# Substitutions in a nanobody against an archaeal FERM domain-containing protein

The starting design was a 120-residue nanobody set against several loops and a helical patch of a FERM domain-containing protein from unclassified Candidatus Bathyarchaeota. All structures and outcomes here were computed, not measured.

Target sequence: MSKIKIAVPTRGDKGLEDYVSNVFGRSEKFTIIEVADGSVVNVDVVKNPAASYKHGTGPIVVKMLTDMGVTAVAAREFGLGVSILLEQNKIKKFKVEAESQVKEIVNKILEELGA

Starting nanobody: QVQLVESGGGLVQAGGSLRLSCAASGFTEDIDTMNWFRRAPGKEREFVAAILLGVGSTFYTDSVQGRFTISRDHAKNTVSLQMNSLRPEDTAVYYCAAEIETPERIYIYWGQGTRVTVSA

The two are predicted to dock like this:
Amino acid sequence: MSKIKIAVPTRGDKGLEDYVSNVFGRSEKFTIIEVADGSVVNVDVVKNPAASYKHGTGPIVVKMLTDMGVTAVAAREFGLGVSILLEQNKIKKFKVEAESQVKEIVNKILEELGA
Amino acid sequence: QVQLVESGGGLVQAGGSLRLSCAASGFTEDIDTMNWFRRAPGKEREFVAAILLGVGSTFYTDSVQGRFTISRDHAKNTVSLQMNSLRPEDTAVYYCAAEIETPERIYIYWGQGTRVTVSA
Repeated sequence: MSKIKIAVPTRGDKGLEDYVSNVFGRSEKFTIIEVADGSVVNVDVVKNPAASYKHGTGPIVVKMLTDMGVTAVAAREFGLGVSILLEQNKIKKFKVEAESQVKEIVNKILEELGA
Repeated sequence: QVQLVESGGGLVQAGGSLRLSCAASGFTEDIDTMNWFRRAPGKEREFVAAILLGVGSTFYTDSVQGRFTISRDHAKNTVSLQMNSLRPEDTAVYYCAAEIETPERIYIYWGQGTRVTVSA
């Protein structure tokens, strides 16, 4: 298993214990999880620079995630514009249930990818 | 009352051009993304082009890259799709879609579509 970097929109800074936000582009924060050889090796929480923008938040978020080397995103839902951008940047989408916990999301993604 | 109205469809010979327009009315919030999708007979709706209205970036599916241009008209919340070098494979009903993201959820609104037929 190679390295993967997963981004999850979250409201807080509780890392793996946090819960997925309802929306992608206007989430207050993103929790970034690095996984190597099936094990979590880093968890970071970053502010969403686009959260206060009136519109156009998705492109700003996708650029940030791309620049950080994110390879997968899990969210409750994805907009049409964001979906296009994620596909163009080769970032996999994982649709998750509302109020899913970050650590559970990570485990499901690892199972799906054959870890 | 929210409404998207497509216009400009029709019959055109292969190699020809058409310009589609999408007029948005009744929206109380700013639209984040305007899209064009198309549905050919017997197929699923597929993405054609998008413009992200805040930053102005444009995106296209591979099969139309270099032939189609999505642009924002001077009128607010109005977009166009210039379709050049049309091929029979471009025959479809073309739909405009508007996306608005709120803190709670994403809303997607669709127009009724305009038919484009490209003949050999």

Numbering runs sequentially along each chain and follows no antibody scheme.

All three binding loops (CDRs) took part. In CDR1, Asp30 and Asp32 formed salt bridges with target Lys54 and Arg26, respectively. In CDR2, Leu52 and Val55 lay against target Pro59, while Phe59 covered target Ile84, Leu85 and Gln88. In CDR3, Glu99 hydrogen-bonded to the target backbone at Leu80 and Gly81, and Glu101 did so at Phe24, Gly25 and Arg26. Binder Asn35, Phe37 and Ile108 gathered around target Leu80.

## 1. p.Asp32Met + p.Val55Trp

Predicted affinity for the p.Asp32Met + p.Val55Trp variant fell below that of the starting design. Methionine removed the charge that had paired with target Arg26, and tryptophan added bulk where valine had met target Pro59. Either could have hurt, but the variant could not be placed reliably on the target.

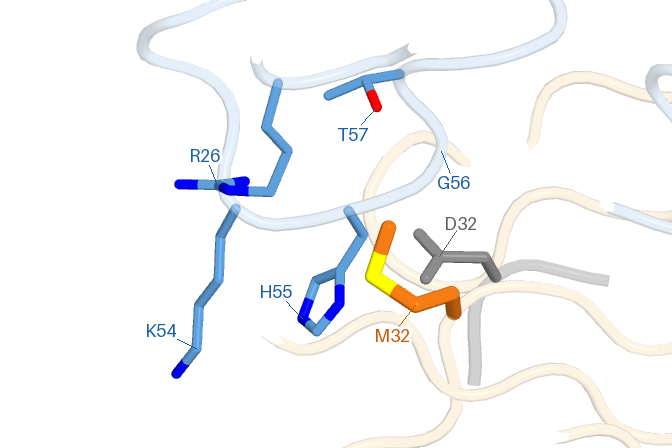
The p.Asp32Met site, with the old side chain gray, the new one orange, and target residues including Arg26, His55 and Gly56 blue. Here and below, any dashes link polar atoms that lie close in one sampled model; a bond that most other predictions lack is treated as absent in the text.

## 2. p.Gly54Ser + p.Glu101Trp

The p.Gly54Ser + p.Glu101Trp variant was predicted to be less able to bind. Gly54 in CDR2 had only grazed target His55, whereas Glu101 had bonded along the target backbone from Phe24 to Arg26. Tryptophan cannot reproduce that carboxylate network, a plausible cause, although no dependable binding geometry emerged.

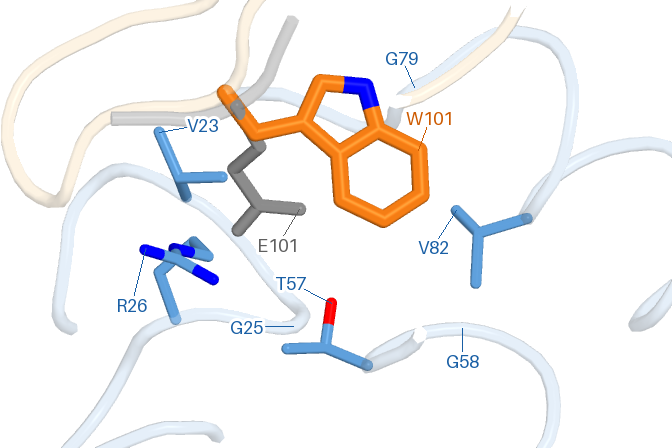
The p.Glu101Trp site, with target residues including Val23, Gly25 and Arg26.

## 3. p.Asp32Asn + p.Ile106Thr

With p.Asp32Asn + p.Ile106Thr, the modelled binder held the target less firmly. Asparagine cannot form the salt bridge to target Arg26, and threonine offers less nonpolar surface than the CDR3 isoleucine that had lain along target Glu77, Phe78 and Gly79. The new contacts were uncertain, and the starting design remained the running best.

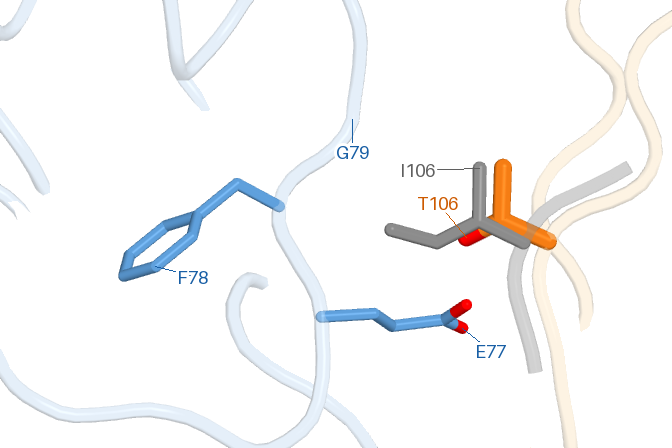
The p.Ile106Thr site, with target Glu77, Phe78 and Gly79.

## 4. p.Glu99Asp + p.Ile106Leu

For p.Glu99Asp + p.Ile106Leu, the computed verdict was stabilizing for binding. Asp99 kept the hydrogen bonds to the backbone of target Leu80 and Gly81. Leu106 still covered target Glu77 through Gly79, though a backbone hydrogen bond to Glu77 disappeared. No new contact explained the gain; perhaps the shorter acid gave up less flexibility on binding. Both substitutions were carried forward.

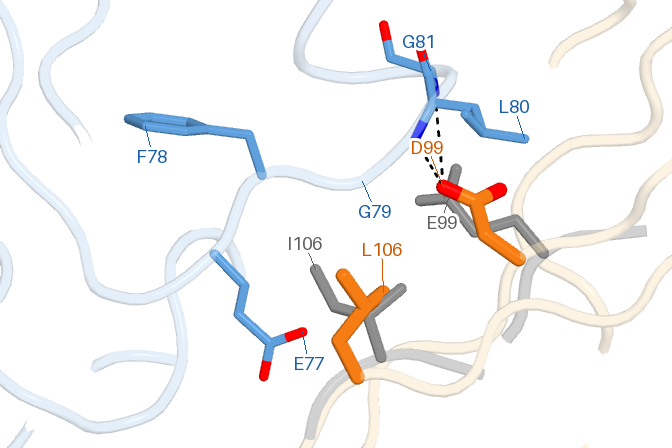
The p.Glu99Asp + p.Ile106Leu sites, with target Glu77 through Gly81.

## 5. p.Asp32Ser + p.Asn35Glu

Per the model, binding after p.Asp32Ser + p.Asn35Glu moved downward from the running best. Asp32, by then only brushing the target, gave way to a serine with no stable contact. Glu35 stayed against target Leu80 and added a hydrogen bond to the target's Gly81 backbone, but binder Glu101 lost its bond to the backbone of target Arg26. Placing another acid near binder Asp99 may also have been costly.

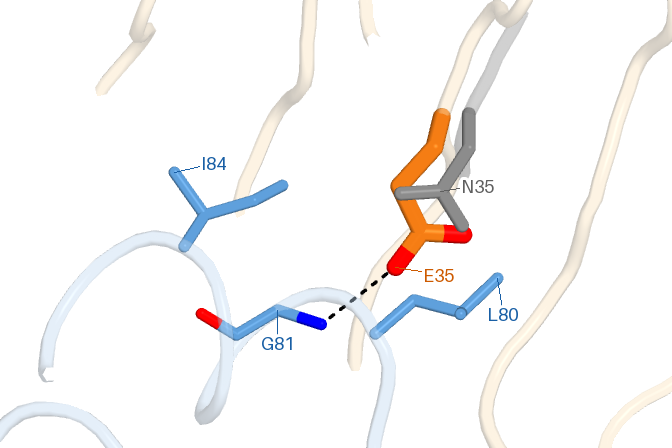
The p.Asn35Glu site, with target Leu80, Gly81 and Ile84.

## 6. p.Ala97Leu + p.Pro103Leu

Predicted affinity went down for p.Ala97Leu + p.Pro103Leu, both in CDR3. Leu97 met target Leu80 more fully than alanine had, and Leu103 rested on target Arg26 as proline had. However, binder Asp99 lost contact with target Gly79 and its bond to Gly81, and binder Ile108 left target Leu80. The added bulk may have displaced useful neighbours.

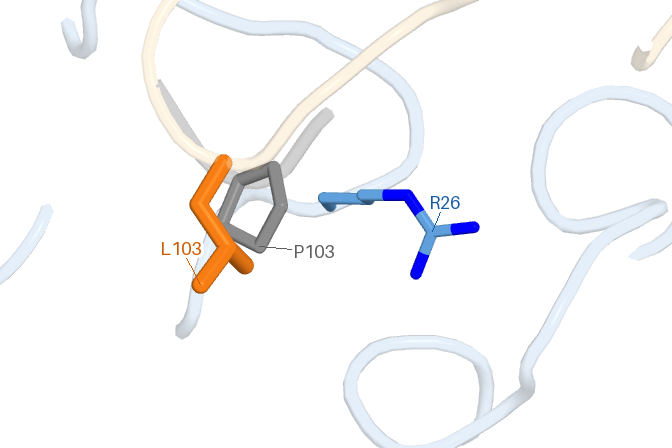
The p.Pro103Leu site, with target Arg26.

## 7. p.Leu52Trp + p.Pro103Arg

The p.Leu52Trp + p.Pro103Arg variant was expected to be better able to bind. Trp52 retained target Pro59 and Leu85 and also reached Gly81, whose lack of a side chain can leave room for a flat ring. Arg103 only skimmed target Val23, Arg26 and Glu28. Binder Asp32 regained its salt bridge and the Gly54 backbone bonded to target His55, although binder Phe59 lost target Leu85. Both substitutions were kept.

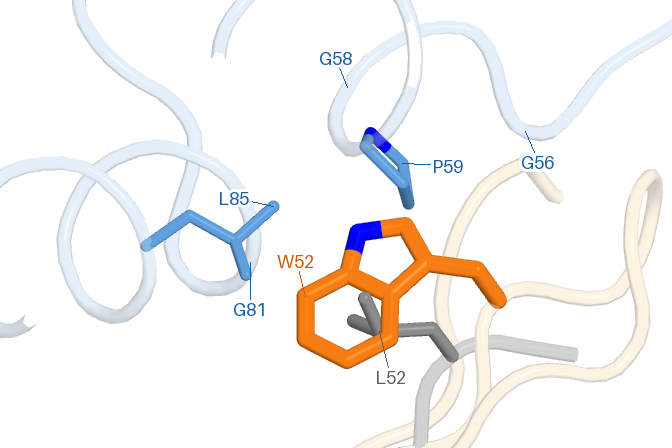
The p.Leu52Trp site, with target residues including Pro59, Gly81 and Leu85.

## 8. p.Asp32Asn + p.Gly54Asp

With p.Asp32Asn + p.Gly54Asp, the binder was predicted to hold the target less firmly. Asp54 lay against target His55 and bonded to the target's Gly56 backbone. Asn32, however, lost the bond to that backbone and the salt bridge to target Arg26, and binder Glu101 lost its backbone bond to the same arginine. An acid at position 54 apparently could not replace one at 32.

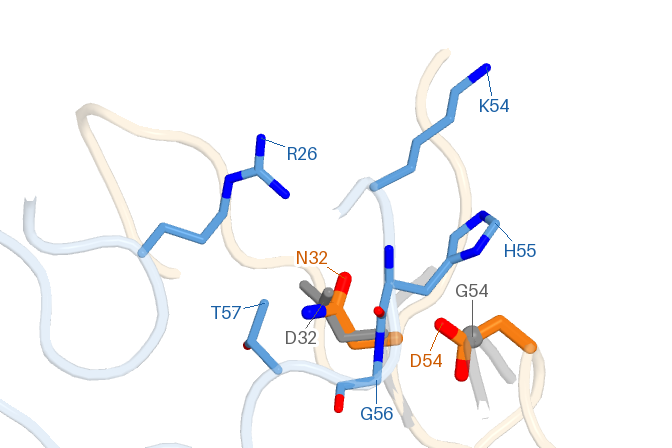
The p.Asp32Asn + p.Gly54Asp sites, with target Arg26 and Lys54 through Thr57.

## 9. p.Thr102His + p.Arg105Lys

The change p.Thr102His + p.Arg105Lys was computed to destabilize binding. Both CDR3 positions were peripheral: His102 lost threonine's faint contacts with target Val23 and Arg26, while Lys105 grazed Val23 as arginine had. The cost may have been indirect, since binder Glu101 lost its hydrogen bond to the backbone of target Gly25.

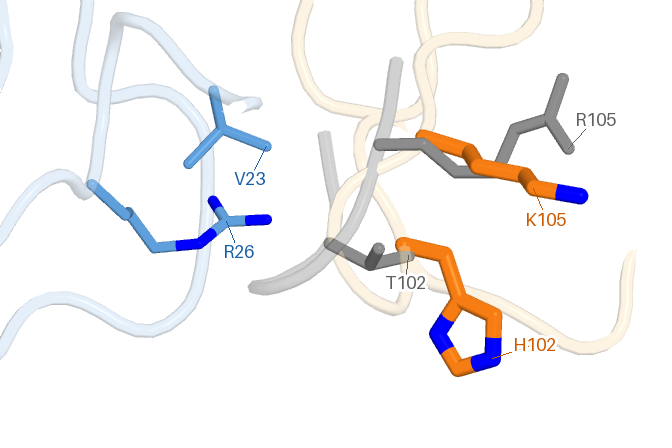
The p.Thr102His + p.Arg105Lys sites, with target Val23 and Arg26.

## 10. p.Trp52Phe + p.Arg103Pro

Modelled binding after p.Trp52Phe + p.Arg103Pro moved neither clearly up nor down. Phe52 covered the same target residues as tryptophan, plus Gly58, suggesting that either ring suited this patch. Pro103, like arginine, made only light contact. Binder Asp32 lost its salt bridge while Glu101 gained packing against target Gly25 and Arg26, possibly an even trade. The running best kept Trp52 and Arg103.

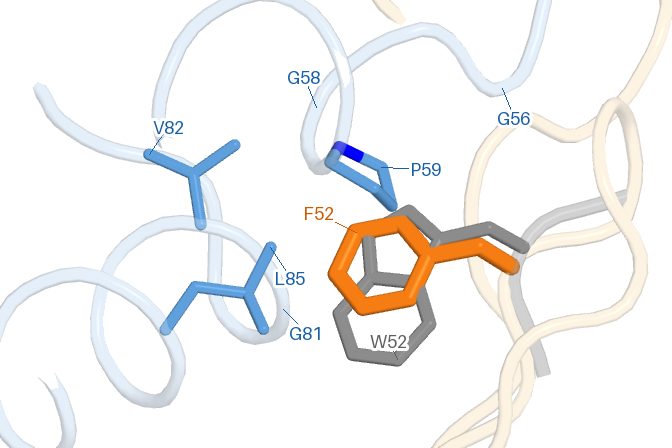
The p.Trp52Phe site, with target residues including Gly58, Pro59, Gly81 and Leu85.

## 11. p.Asp99Thr + p.Arg103Leu

Predicted affinity for p.Asp99Thr + p.Arg103Leu dropped sharply. Thr99 lost the hydrogen bonds to the backbone of target Leu80 and Gly81, probably because a short, neutral side chain replaces a carboxylate poorly. Leu103 settled against target Arg26, but that arginine's salt bridge with binder Asp32 vanished, so position 99 may not have acted alone.

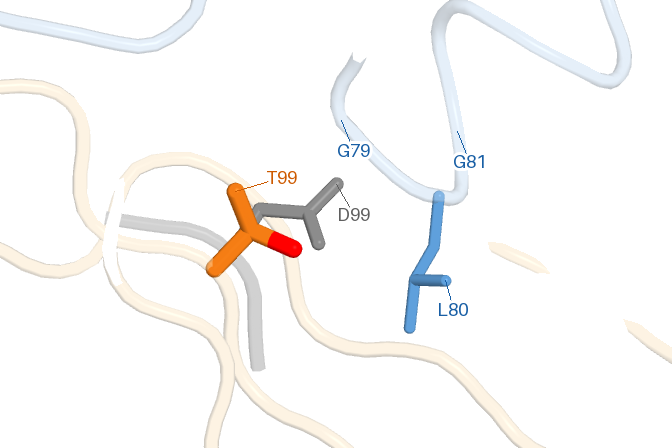
The p.Asp99Thr site, with target Gly79, Leu80 and Gly81.

## 12. p.Asp32Leu + p.Gly54Leu

The p.Asp32Leu + p.Gly54Leu variant left the modelled nanobody less able to bind. Nonpolar Leu32 could neither pair with target Arg26 nor keep the bond to the target's Gly56 backbone. Leu54 packed against target His55 where glycine had made a backbone hydrogen bond. Extra packing by binder Trp52 and Phe59 apparently did not repay the polar losses.

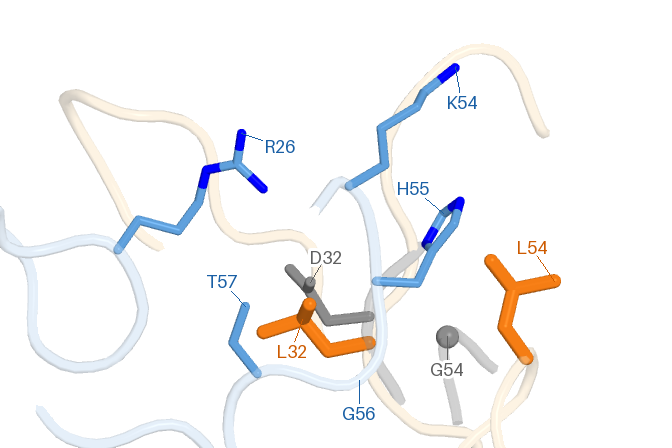
The p.Asp32Leu + p.Gly54Leu sites, with target Arg26 and Lys54 through Thr57.

## 13. p.Ile100Val + p.Tyr107Asn

With p.Ile100Val + p.Tyr107Asn, the binder was predicted to hold the target more firmly. Neither CDR3 position made stable target contact before or after. Nearby Glu101, however, gained packing against target Gly25 and a salt bridge with target Arg26, while binder Gly54 lost its bond to target His55. The substitutions may have adjusted how the loop presented Glu101. Both were carried forward.

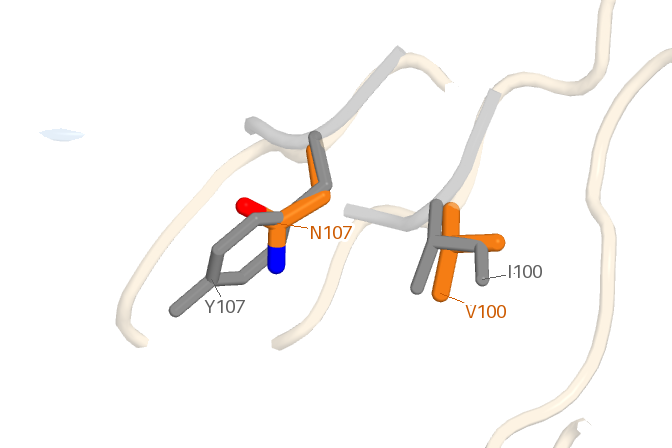
The p.Ile100Val + p.Tyr107Asn sites, with no target residue near enough to draw.

## 14. p.Glu29Asp + p.Asp30Leu

For p.Glu29Asp + p.Asp30Leu in CDR1, the computed verdict was destabilizing. Position 29 gained a backbone hydrogen bond to target His55, but Leu30 lost aspartate's contacts with target Lys54 and His55, and binder Glu101 lost its salt bridge. An acid probably suited this lysine-bearing target loop better than leucine did.

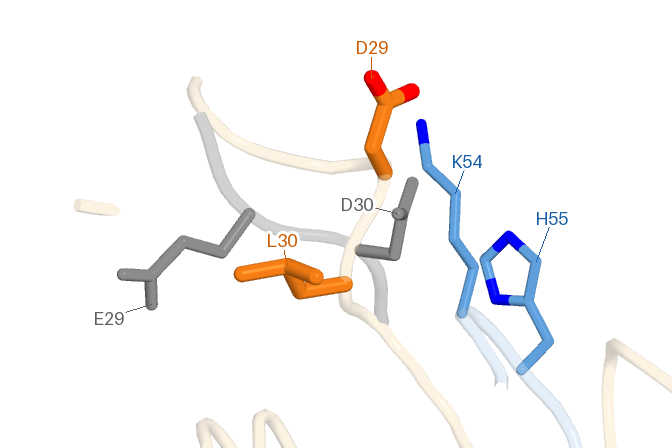
The p.Glu29Asp + p.Asp30Leu sites, with target Lys54 and His55.

## 15. p.Asp30Tyr + p.Asp99Glu

Per the model, binding after p.Asp30Tyr + p.Asp99Glu moved steeply downward. Tyr30 lost contact with target Lys54 and His55. Glu99 kept aspartate's hydrogen bonds, yet binder Glu101 lost its salt bridge and Leu106 left target Phe78. The longer acid may have shifted CDR3, though its effect could not be separated from the tyrosine's.

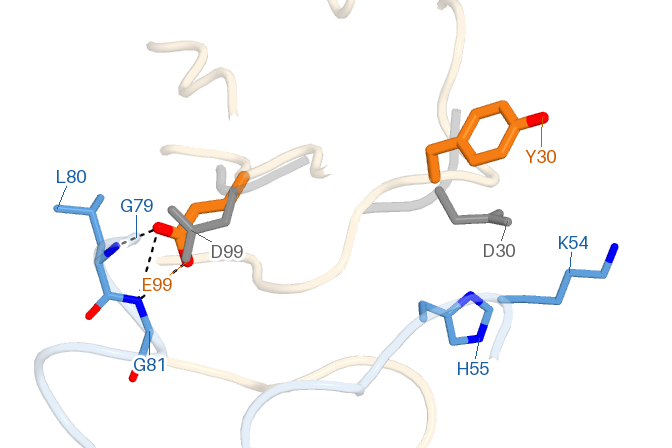
The p.Asp30Tyr + p.Asp99Glu sites, with target Lys54, His55 and Gly79 through Gly81.

## 16. p.Asp32Ser + p.Asp99Ile

Predicted affinity for p.Asp32Ser + p.Asp99Ile fell far below that of the running best. This removed both the acid paired with target Arg26 and the acid bonded to the backbone of target Leu80 and Gly81. Losing two separate anchors could explain the size of the fall, but no trustworthy arrangement of the complex was found.

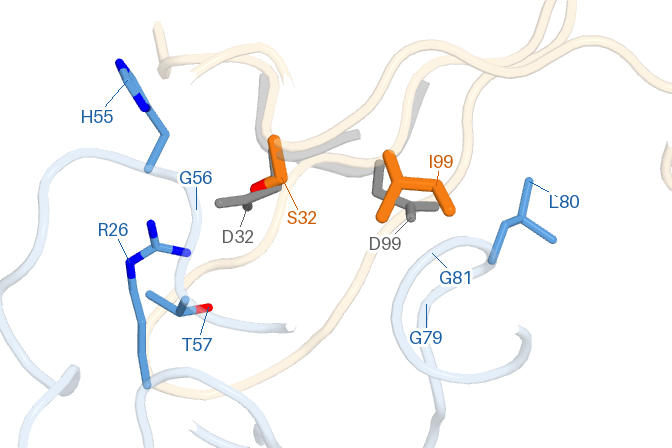
The p.Asp32Ser + p.Asp99Ile variant laid onto the earlier design's pose, with target residues including Arg26, Gly56, Leu80 and Gly81.

## 17. p.Asn35His + p.Thr102Asp

The p.Asn35His + p.Thr102Asp variant was expected to be less able to bind. His35 still met target Leu80, and Asp102 grazed target Val23 and Arg26 as threonine had. Binder Glu101 lost its salt bridge to Arg26, perhaps disturbed by the neighbouring acid; contacts at the substituted positions offered no explanation.

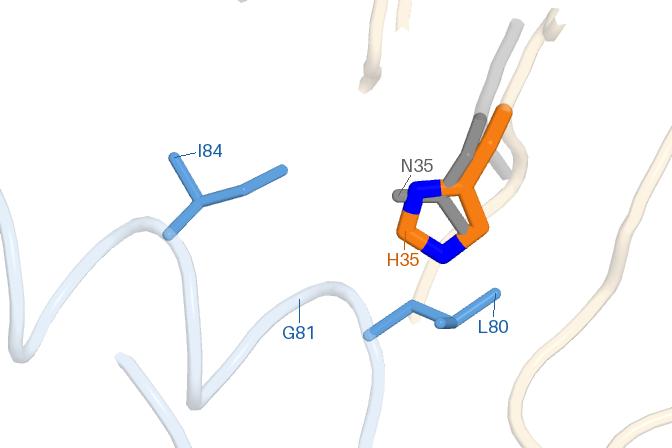
The p.Asn35His site, with target Leu80, Gly81 and Ile84.

## The overall best and what this target wants

Design 13 was the overall best, with far better predicted binding than the start and a confidently modelled interface. It carried p.Leu52Trp + p.Glu99Asp + p.Ile100Val + p.Pro103Arg + p.Ile106Leu + p.Tyr107Asn.

Final nanobody: QVQLVESGGGLVQAGGSLRLSCAASGFTEDIDTMNWFRRAPGKEREFVAAIWLGVGSTFYTDSVQGRFTISRDHAKNTVSLQMNSLRPEDTAVYYCAADVETRERLNIYWGQGTRVTVSA

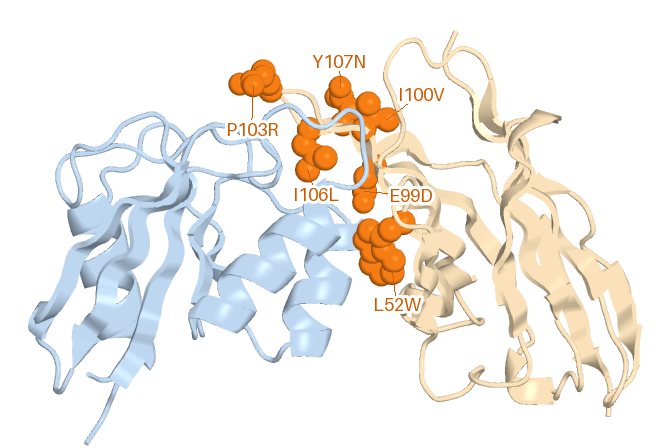
The whole final complex, with the target pale blue, the binder pale orange and side chains that differ from the start as orange spheres.

The predictions favored four well-placed acids on the binder. Asp99 bonded to the target backbone at Leu80 and Gly81, while Glu101 bonded along target Phe24 through Arg26 and paired with that arginine. Asp32 engaged target Arg26 and Gly56, and Asp30 lay against target Lys54 and His55. Every design that removed one of these charges fared worse, although each also carried a second substitution.

Alongside the acids, the predictions favored an aromatic ring at binder position 52, over target Pro59, Gly81 and Leu85, and leucine at 106, along target Glu77 through Gly79. Binder Asn35, Phe37, Ile108 and Trp110 surrounded target Leu80, and binder Phe47 and Phe59 covered target Ile84. Binder Arg103 ultimately paired with target Glu28, though an earlier design with proline there had roughly matched its running best.

The predictions argued against trading these acids for neutral side chains and, more tentatively, against enlarging binder positions 35, 54 or 97 or replacing Thr102. They favored a CDR3 that kept Asp99 and Glu101 seated against the target backbone, and even residues without target contacts, such as binder Val100 and Asn107, may have contributed to that fit.